Our target is the acetyl-CoA carboxylase biotin carboxyl carrier protein subunit from Actinomycetes.

Target sequence: MTAPMQGTVVKVAVEEGQQVSSGDLIAVLEAMKMENPVTAHKDGTITGLAVEPGAAVTQGTVLAEIKD

Starting nanobody, numbered sequentially along the chain: QVQLVESGGGSVQAGGSLRLSCAASGNTDSIKIMGWFRQGPGKEREGVASILTSDGSTYYTDSVKGRFTISQDNAKNTIYLQMNSLKPEDTAMYFCAGDSYDLSFRQLNRIWDYWGRGTQVTVSS

Structure prediction before any mutation:
Amino acid sequence: MTAPMQGTVVKVAVEEGQQVSSGDLIAVLEAMKMENPVTAHKDGTITGLAVEPGAAVTQGTVLAEIKD
Amino acid sequence: QVQLVESGGGSVQAGGSLRLSCAASGNTDSIKIMGWFRQGPGKEREGVASILTSDGSTYYTDSVKGRFTISQDNAKNTIYLQMNSLKPEDTAMYFCAGDSYDLSFRQLNRIWDYWGRGTQVTVSS
């Protein structure tokens, strides 16, 4: 799961090791005065959670991995 | 800042009913969803129910469907949990929670922005 654009992480909605389903909220980014939700693309387990609220990211920055 | 205060907890016999309340204060316009969680003795905290503040849509975990009802009174910035047909396994500390993002409000298993201190519910056999 990667950041779709440059921005600031304003919410992280999951924890390391948490089970998620496709469509579940992972994080919210603020870019250009807009909040951009990042949702899970598949079911799985959150691994390598790499961001916290306040973090600056660029397009392609890894936010977390989803392991089957 | 947002503050959530639960009330209505207590002890009841199995089969009984209780109604919990959670009053929100502070910057309540930021709250898009509210919900109830519980943590029983020796268990992980689990989601019970959620409600969208905008239209009153509700979601329930399977173990409480048909027995519990979440509702809201937006004029008082308050949500309720009507708990009927209580069982000993419903014994838990019940927490009110709120969040600024309404996406996936059926995703009870997520990190919520605001939490109350909890109110104890004890169901004896």
């Amino acid at each position: 799961m990667t950041a779709p654009m440059q921005g600031t992480v304003v919410k992280v909605a999951v924890e390391e090791g948490q089970q998620v389903s496709s469509g579940d909220l992972i994080a919210v980014l603020e870019a250009m005065k807009m909040e951009n939700p990042v949702t899970a693309h598949k079911d799985g387990t959150i691994t390598g959670l790499a961001v916290e609220p306040g973090a600056a990211v660029t397009q392609g920055t890894v936010l977390a991995e989803i392991k089957d | 800042q947002v503050q959530l205060v639960e009330s209505g907890g207590g002890s009841v016999q199995a089969g009984g009913s209780l109604r919990l309340s959670c009053a929100a204060s502070g910057n309540t316009d930021s709250i898009k969803i509210m919900g109830w969680f519980r943590q029983g003795p020796g268990k992980e905290r689990e989601g019970v129910a959620s409600i969208l503040t905008s239209d009153g849509s509700t979601y329930y975990t399977d173990s409480v469907k048909g027995r519990f009802t979440i509702s809201q009174d937006n004029a008082k910035n308050t949500i309720y949990l009507q708990m009927n047909s209580l069982k000993p396994e419903d014994t838990a500390m019940y927490f009110c929670a709120g969040d600024s993002y309404d996406l996936s409000f059926r995703q009870l298993n997520r990190i919520w922005d605001y939490w109350g201190r909890g109110t104890q519910v004890t169901v004896s056999s």

Every structure and outcome here is a computed prediction, not a measurement.

## Variant 1: D99N/I111V/D113G

We begin in the binder's CDR3, removing two negative charges and shortening an isoleucine. The starting design, our baseline, has no reliable docking position, so we cannot say what these residues touch. The variant is predicted to bind less strongly than the baseline. Its position is also uncertain, and we cannot single out one replacement.

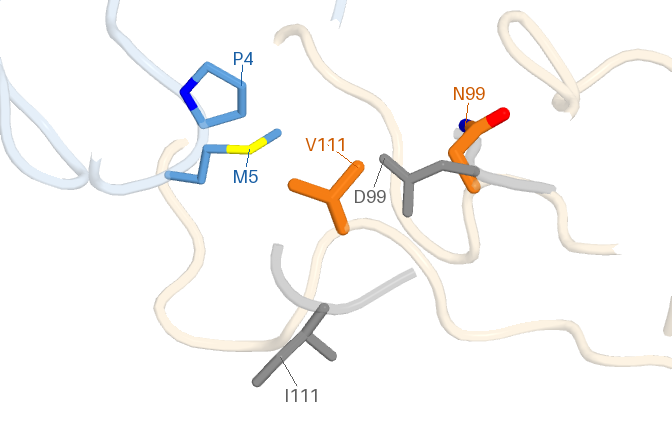
I111V and D99N near target P4 and M5, with the old binder overlaid on the new pose, old side chains in gray, new ones in orange and target residues in blue. Each close-up shows one of several predicted models, with close polar atoms joined by dashes; only those that persist from model to model count as bonds in the text.

## Variant 2: S100E

Next, a CDR3 serine with no established contacts becomes a negatively charged glutamate. Predicted binding is essentially unchanged. E100 makes no lasting contact with the target, which may be why it matters so little. We keep the serine.

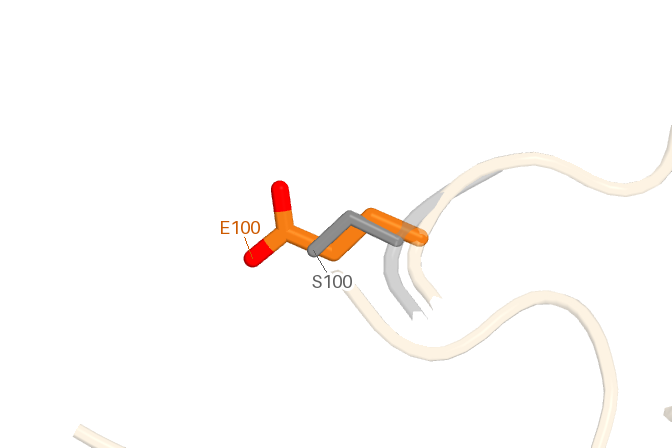
S100E, with no target residue close enough to be drawn.

## Variant 3: I111P

Here the binder's I111, its partners still unknown, becomes proline. The prediction is a regression from the baseline. No dependable pose emerges, though proline restricts the backbone and removes its hydrogen bond donor, and either could hurt.

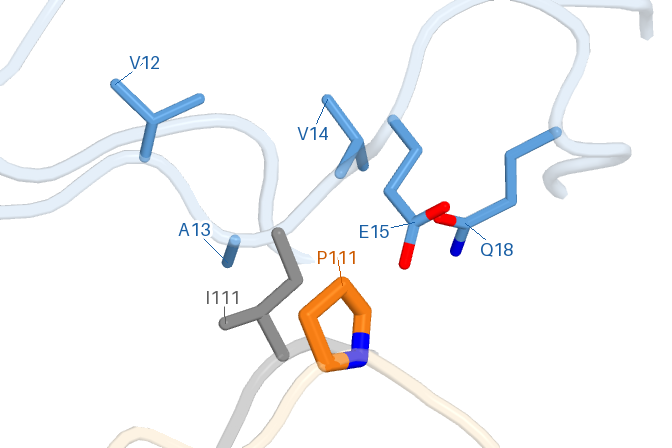
I111P beside target V12, A13, V14, E15 and Q18.

## Variant 4: R110Y

One position earlier, we exchange a positive arginine, also without assigned contacts, for an aromatic tyrosine. This variant seems, in the model, to bind less strongly than the baseline. Its placement stays uncertain, so no contact explains why.

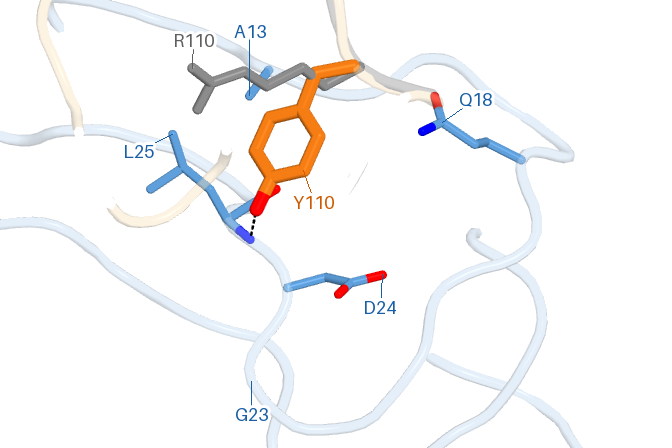
R110Y with target A13, Q18, G23, D24 and L25.

## Variant 5: Y101P/L103I/S104D

These CDR3 replacements swap a ring for proline, reshape a hydrophobic side chain and add a negative charge. We have no contacts for the original residues. Computed binding is weakened relative to the baseline. The variant does not dock convincingly, and the three effects cannot be separated.

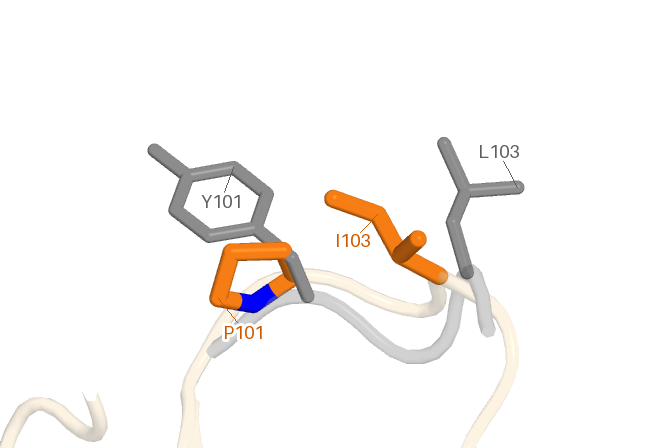
Y101P and L103I, with the old binder overlaid on the new pose and no target residue near enough to show.

## Variant 6: Y101D/S104G/R110K

Still working without known contacts, we make the binder's 101 acidic, remove the side chain at 104 and keep a positive charge at 110. Against the target, this is a predicted step back. Again there is no trustworthy pose to tell us the cause.

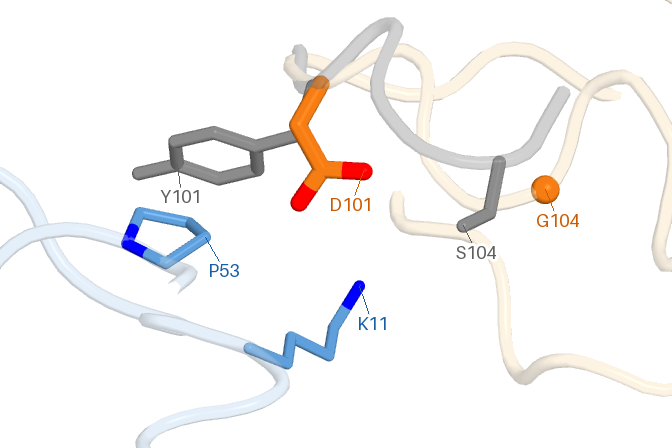
Y101D and S104G with target K11 and P53, the old binder overlaid on the new pose.

## Variant 7: L103I

Now we take L103I alone, moving the side chain's branch closer to the backbone at a position with no established partners. The variant is predicted to bind more strongly than the baseline, and it takes over that role.

I103 rests against P37, in a strand of the target, and this hydrophobic contact may help the loop settle. The same replacement appears in variant 5, which suggests that its companions there are the trouble.

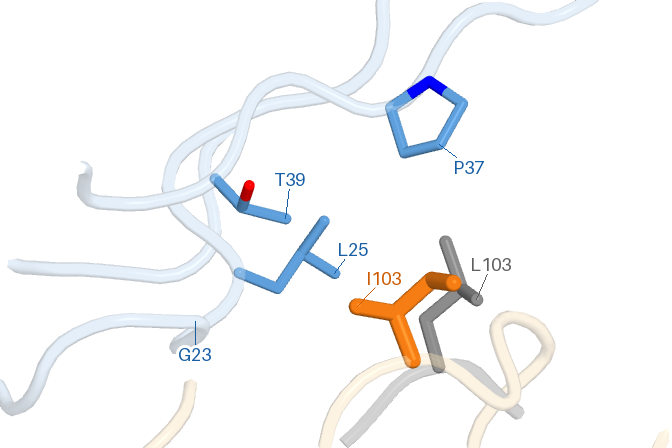
L103I near target G23, L25, P37 and T39.

## Variant 8: S104H

In this baseline, the binder's S104 hydrogen bonds to D24 in a target loop. We replace it with histidine. Predicted binding is greatly weakened. The pose becomes unreliable, perhaps because a ring cannot fit where the small hydroxyl sits.

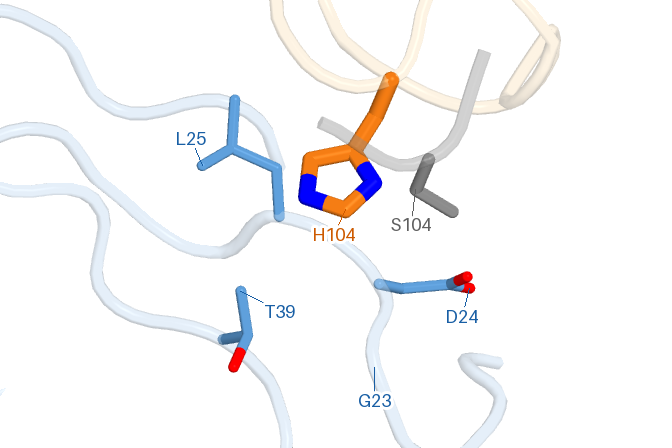
S104H beside target G23, D24, L25 and T39.

## Variant 9: L52R/I103F/F105W

We put arginine into CDR2 and two larger aromatic side chains into CDR3. Of the old residues, only I103 touches the target consistently, at P37. The prediction is a large improvement, and all three replacements enter the baseline.

F103 spreads across target L25, V28, E35 and P37, while R52 and W105 make no steady contact. The binder's S104 trades its hydrogen bond to target D24 for one to the G23 backbone, and packs against D24 and L25. Two other hydrogen bonds go: binder Y101 to target E35, and binder N109 to the target's Q19 backbone. A broad ring covering a mostly hydrophobic patch is a plausible explanation, but we cannot assign the gain to one replacement.

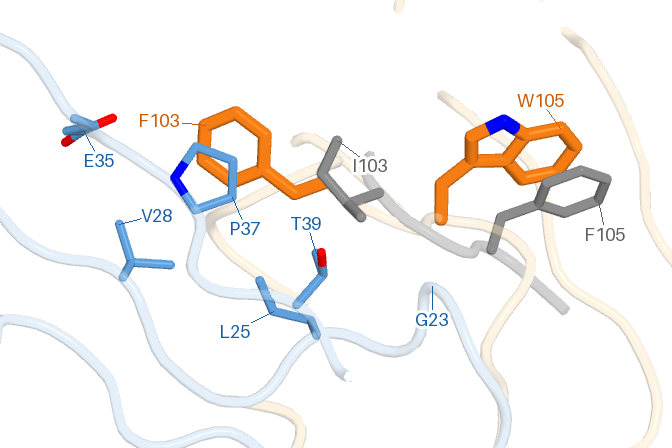
I103F and F105W with target G23, L25, V28, E35, P37 and T39.

## Variant 10: Y101N/S104R/R110P

Each of these binder residues has partners. Y101 lies against target K11, V28 and E35, S104 engages the G23 to L25 loop, and R110 touches A13. The variant is expected to bind much less strongly than the baseline. No reliable pose remains. Losing a ring, crowding the serine's site and stiffening the backbone could each contribute.

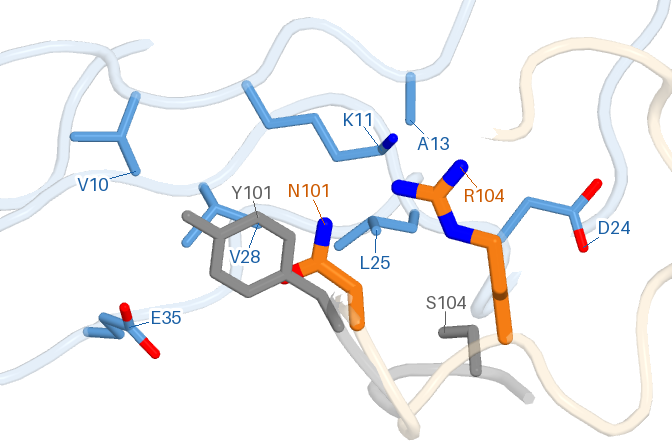
S104R and Y101N overlaid on the earlier design's pose, near target K11, D24, L25, V28 and E35.

## Variant 11: I111L

The binder's I111 makes a backbone hydrogen bond to target K11, pairs backbone to backbone with A13, and packs against A13, V14 and E15. We try its isomer, leucine. Computed binding is sharply weakened, and the pose becomes uncertain. Size is unchanged, so shape probably matters: isoleucine branches at the beta carbon, which tends to favor an extended backbone suited to such hydrogen bonds.

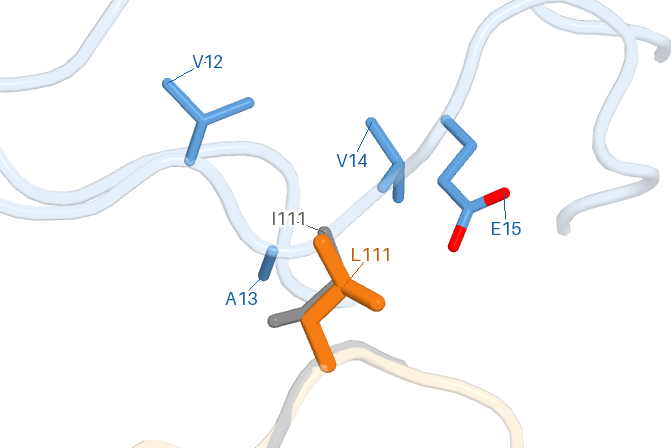
I111L beside target V12, A13, V14 and E15.

## Variant 12: Q107V

The binder's Q107 lies against target D24 and L25 and hydrogen bonds to the L25 backbone. Valine is shorter and nonpolar. This is a large predicted regression. V107 keeps only the contact with D24, so glutamine's reach and amide group both appear useful.

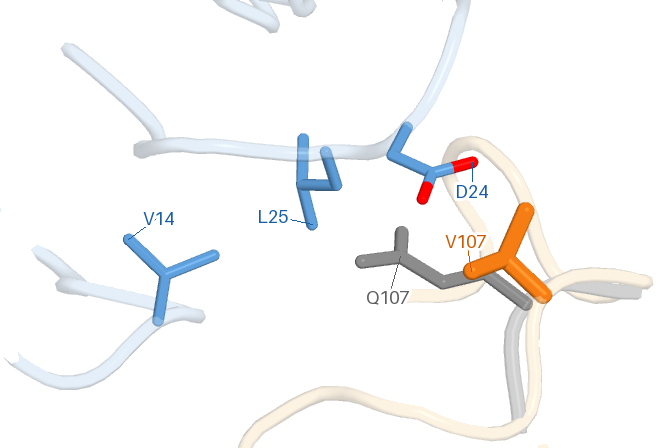
Q107V near target V14, D24 and L25.

## Variant 13: W112Q

The binder's W112 only grazes target K11, and we replace it with a smaller, polar glutamine. The model has this variant binding much less strongly than the baseline, with no dependable pose. So slight a contact does not explain the loss. The tryptophan may instead support the shape of CDR3.

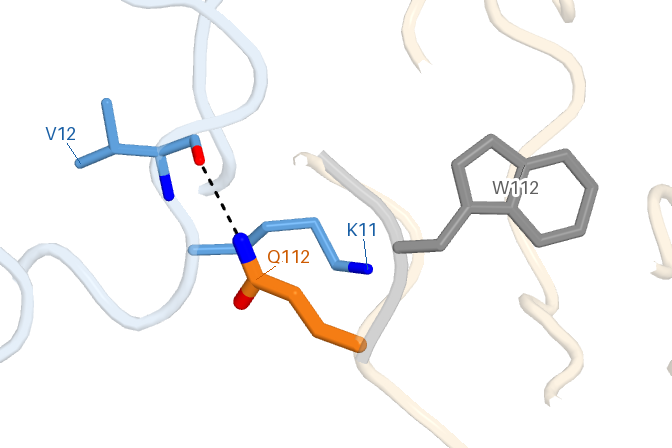
W112Q near target K11 and V12.

## Variant 14: I111V

We return to the binder's I111, with its backbone bonds to target K11 and A13 and its packing along A13 to E15. Valine is one carbon smaller. Predicted binding is about unchanged, and the baseline keeps isoleucine.

V111 retains both hydrogen bonds and the packing on A13 and V14. It loses E15, and the binder's R110 loses A13, at little apparent cost. Valine shares the beta branch that leucine and proline lack, which supports our inference about shape.

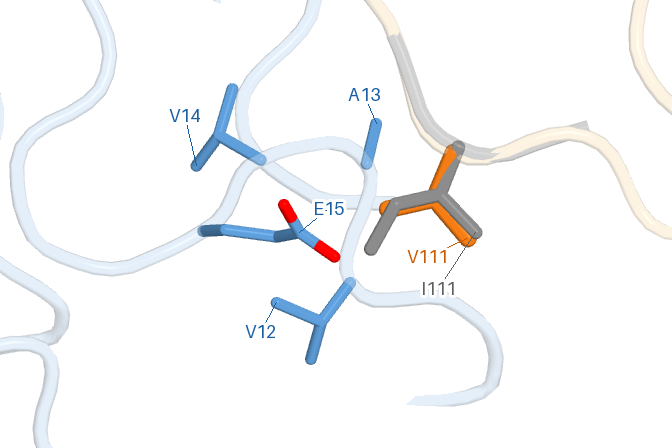
I111V beside target V12, A13, V14 and E15.

## Variant 15: F103K/I111E/D113Y

Here the binder's F103, on the target patch around L25 and P37, and I111, along the A13 loop, both become charged. D113, which forms a salt bridge with target K11, becomes tyrosine. The prediction is a major step back from the baseline. We get no credible pose. Charges at two packing sites and a missing salt bridge are all plausible causes.

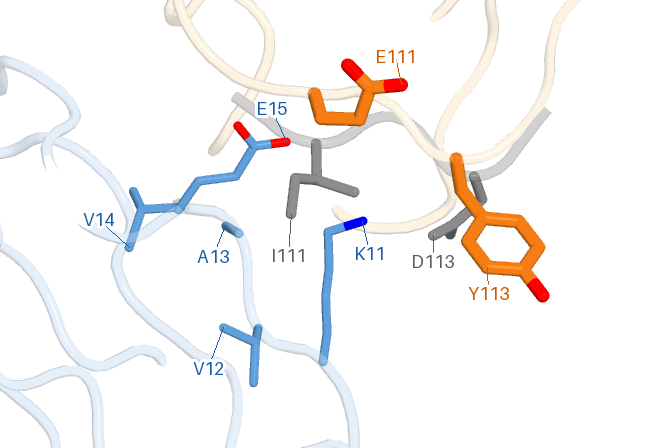
I111E and D113Y overlaid on the earlier design's pose, with target K11, V12, A13, V14 and E15.

## Variant 16: S104T

Threonine keeps the hydroxyl of the binder's S104 and adds a methyl group. Recall that the serine bonds to the target's G23 backbone and sits against D24 and L25. The variant is predicted to bind far less strongly than the baseline. T104 only brushes G23 and L25, and the hydrogen bond is gone. The site seems too tight for even one more carbon.

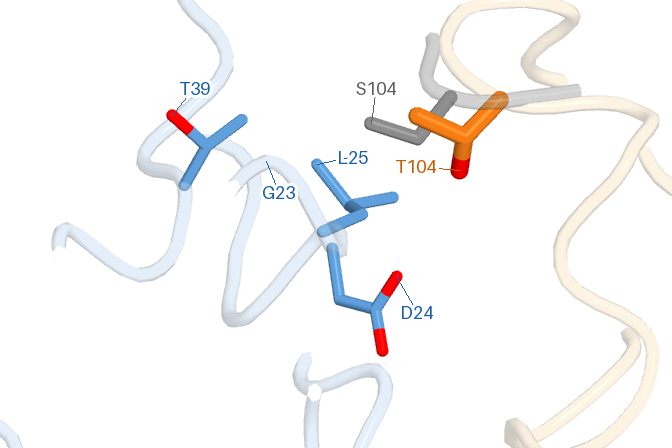
S104T beside target G23, D24, L25 and T39.

## Variant 17: S100R/F103L/S104G

The binder's S100 has no steady partner, F103 covers target L25, V28, E35 and P37, and S104 holds the G23 loop. We introduce arginine, leucine and glycine, respectively. Computed binding is greatly weakened.

R100 brings a positive charge close to target K11, L103 touches only P37 and T39, and G104 has no lasting contact. Repulsion and lost contacts may both contribute. The hydrogen bonds from binder Y101 to target E35 and binder N109 to the target's Q19 backbone return, but apparently do not compensate.

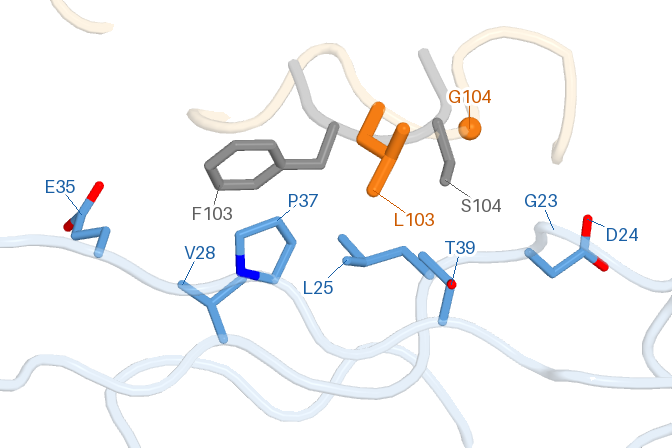
F103L and S104G with target G23, D24, L25, V28, E35, P37 and T39.

## Variant 18: D113Q

The binder's D113, salt bridged to target K11, becomes a polar but neutral glutamine. Against the target, this is a large predicted regression. The pose is no longer reliable, suggesting that the negative charge matters. That also fits the losses in variants 1 and 15, which remove it alongside other changes.

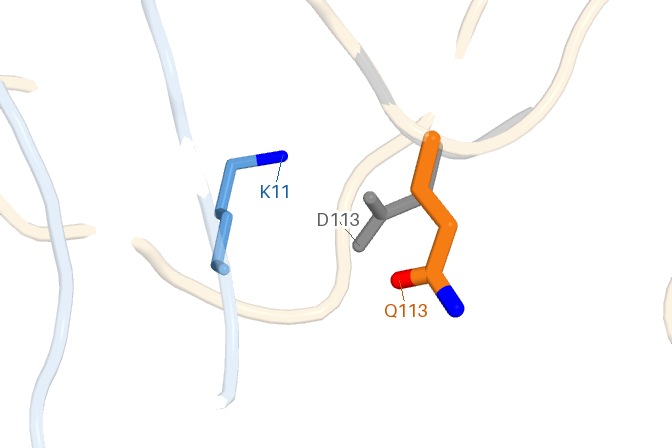
D113Q near target K11.

## What the target wants

The best design is variant 9, which carries L52R/L103F/F105W relative to the start. It is predicted to bind far better than the starting nanobody, with a moderately confident interface.

Final sequence: QVQLVESGGGSVQAGGSLRLSCAASGNTDSIKIMGWFRQGPGKEREGVASIRTSDGSTYYTDSVKGRFTISQDNAKNTIYLQMNSLKPEDTAMYFCAGDSYDFSWRQLNRIWDYWGRGTQVTVSS

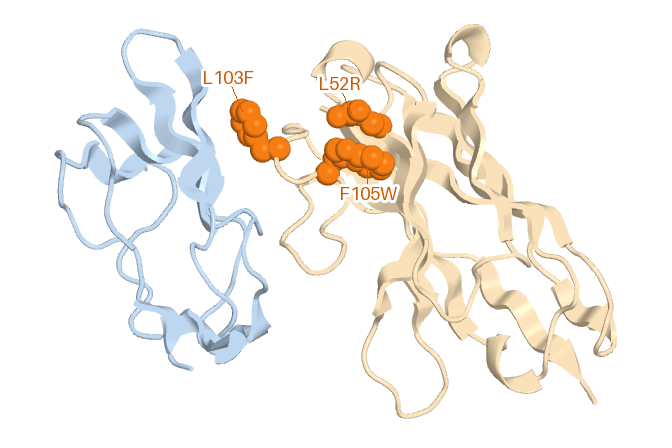
The final complex, with the target in pale blue, the binder in pale orange and the side chains that differ from the start as orange spheres.

The modelled interface belongs to CDR3. The predictions favor aromatic rings at binder 101 and 103, with Y101 against target K11, V28 and E35 and F103 across L25, V28, E35 and P37, although neither ring is tested alone. At the target's G23 to L25 loop, they favor a small serine at binder 104 and a long, polar glutamine at 107, each bonding to the target backbone.

Along the target's A13 loop, they favor isoleucine or valine at binder 111, with its backbone free to hydrogen bond. Binder N109 and R110 add contacts with target Q18 and A13. Target K11 appears to want negative partners, and forms salt bridges with binder D99 and D113, of which only D113 is tested alone. The binder's W112 is worth keeping despite its slight contact.

The predictions argue against enlarging binder 104, putting valine at 107, putting leucine or proline at 111, or neutralizing 113. More tentatively, since the evidence comes from combined replacements, they argue against charges at 103 and 111 and against a positive side chain near the target's K11.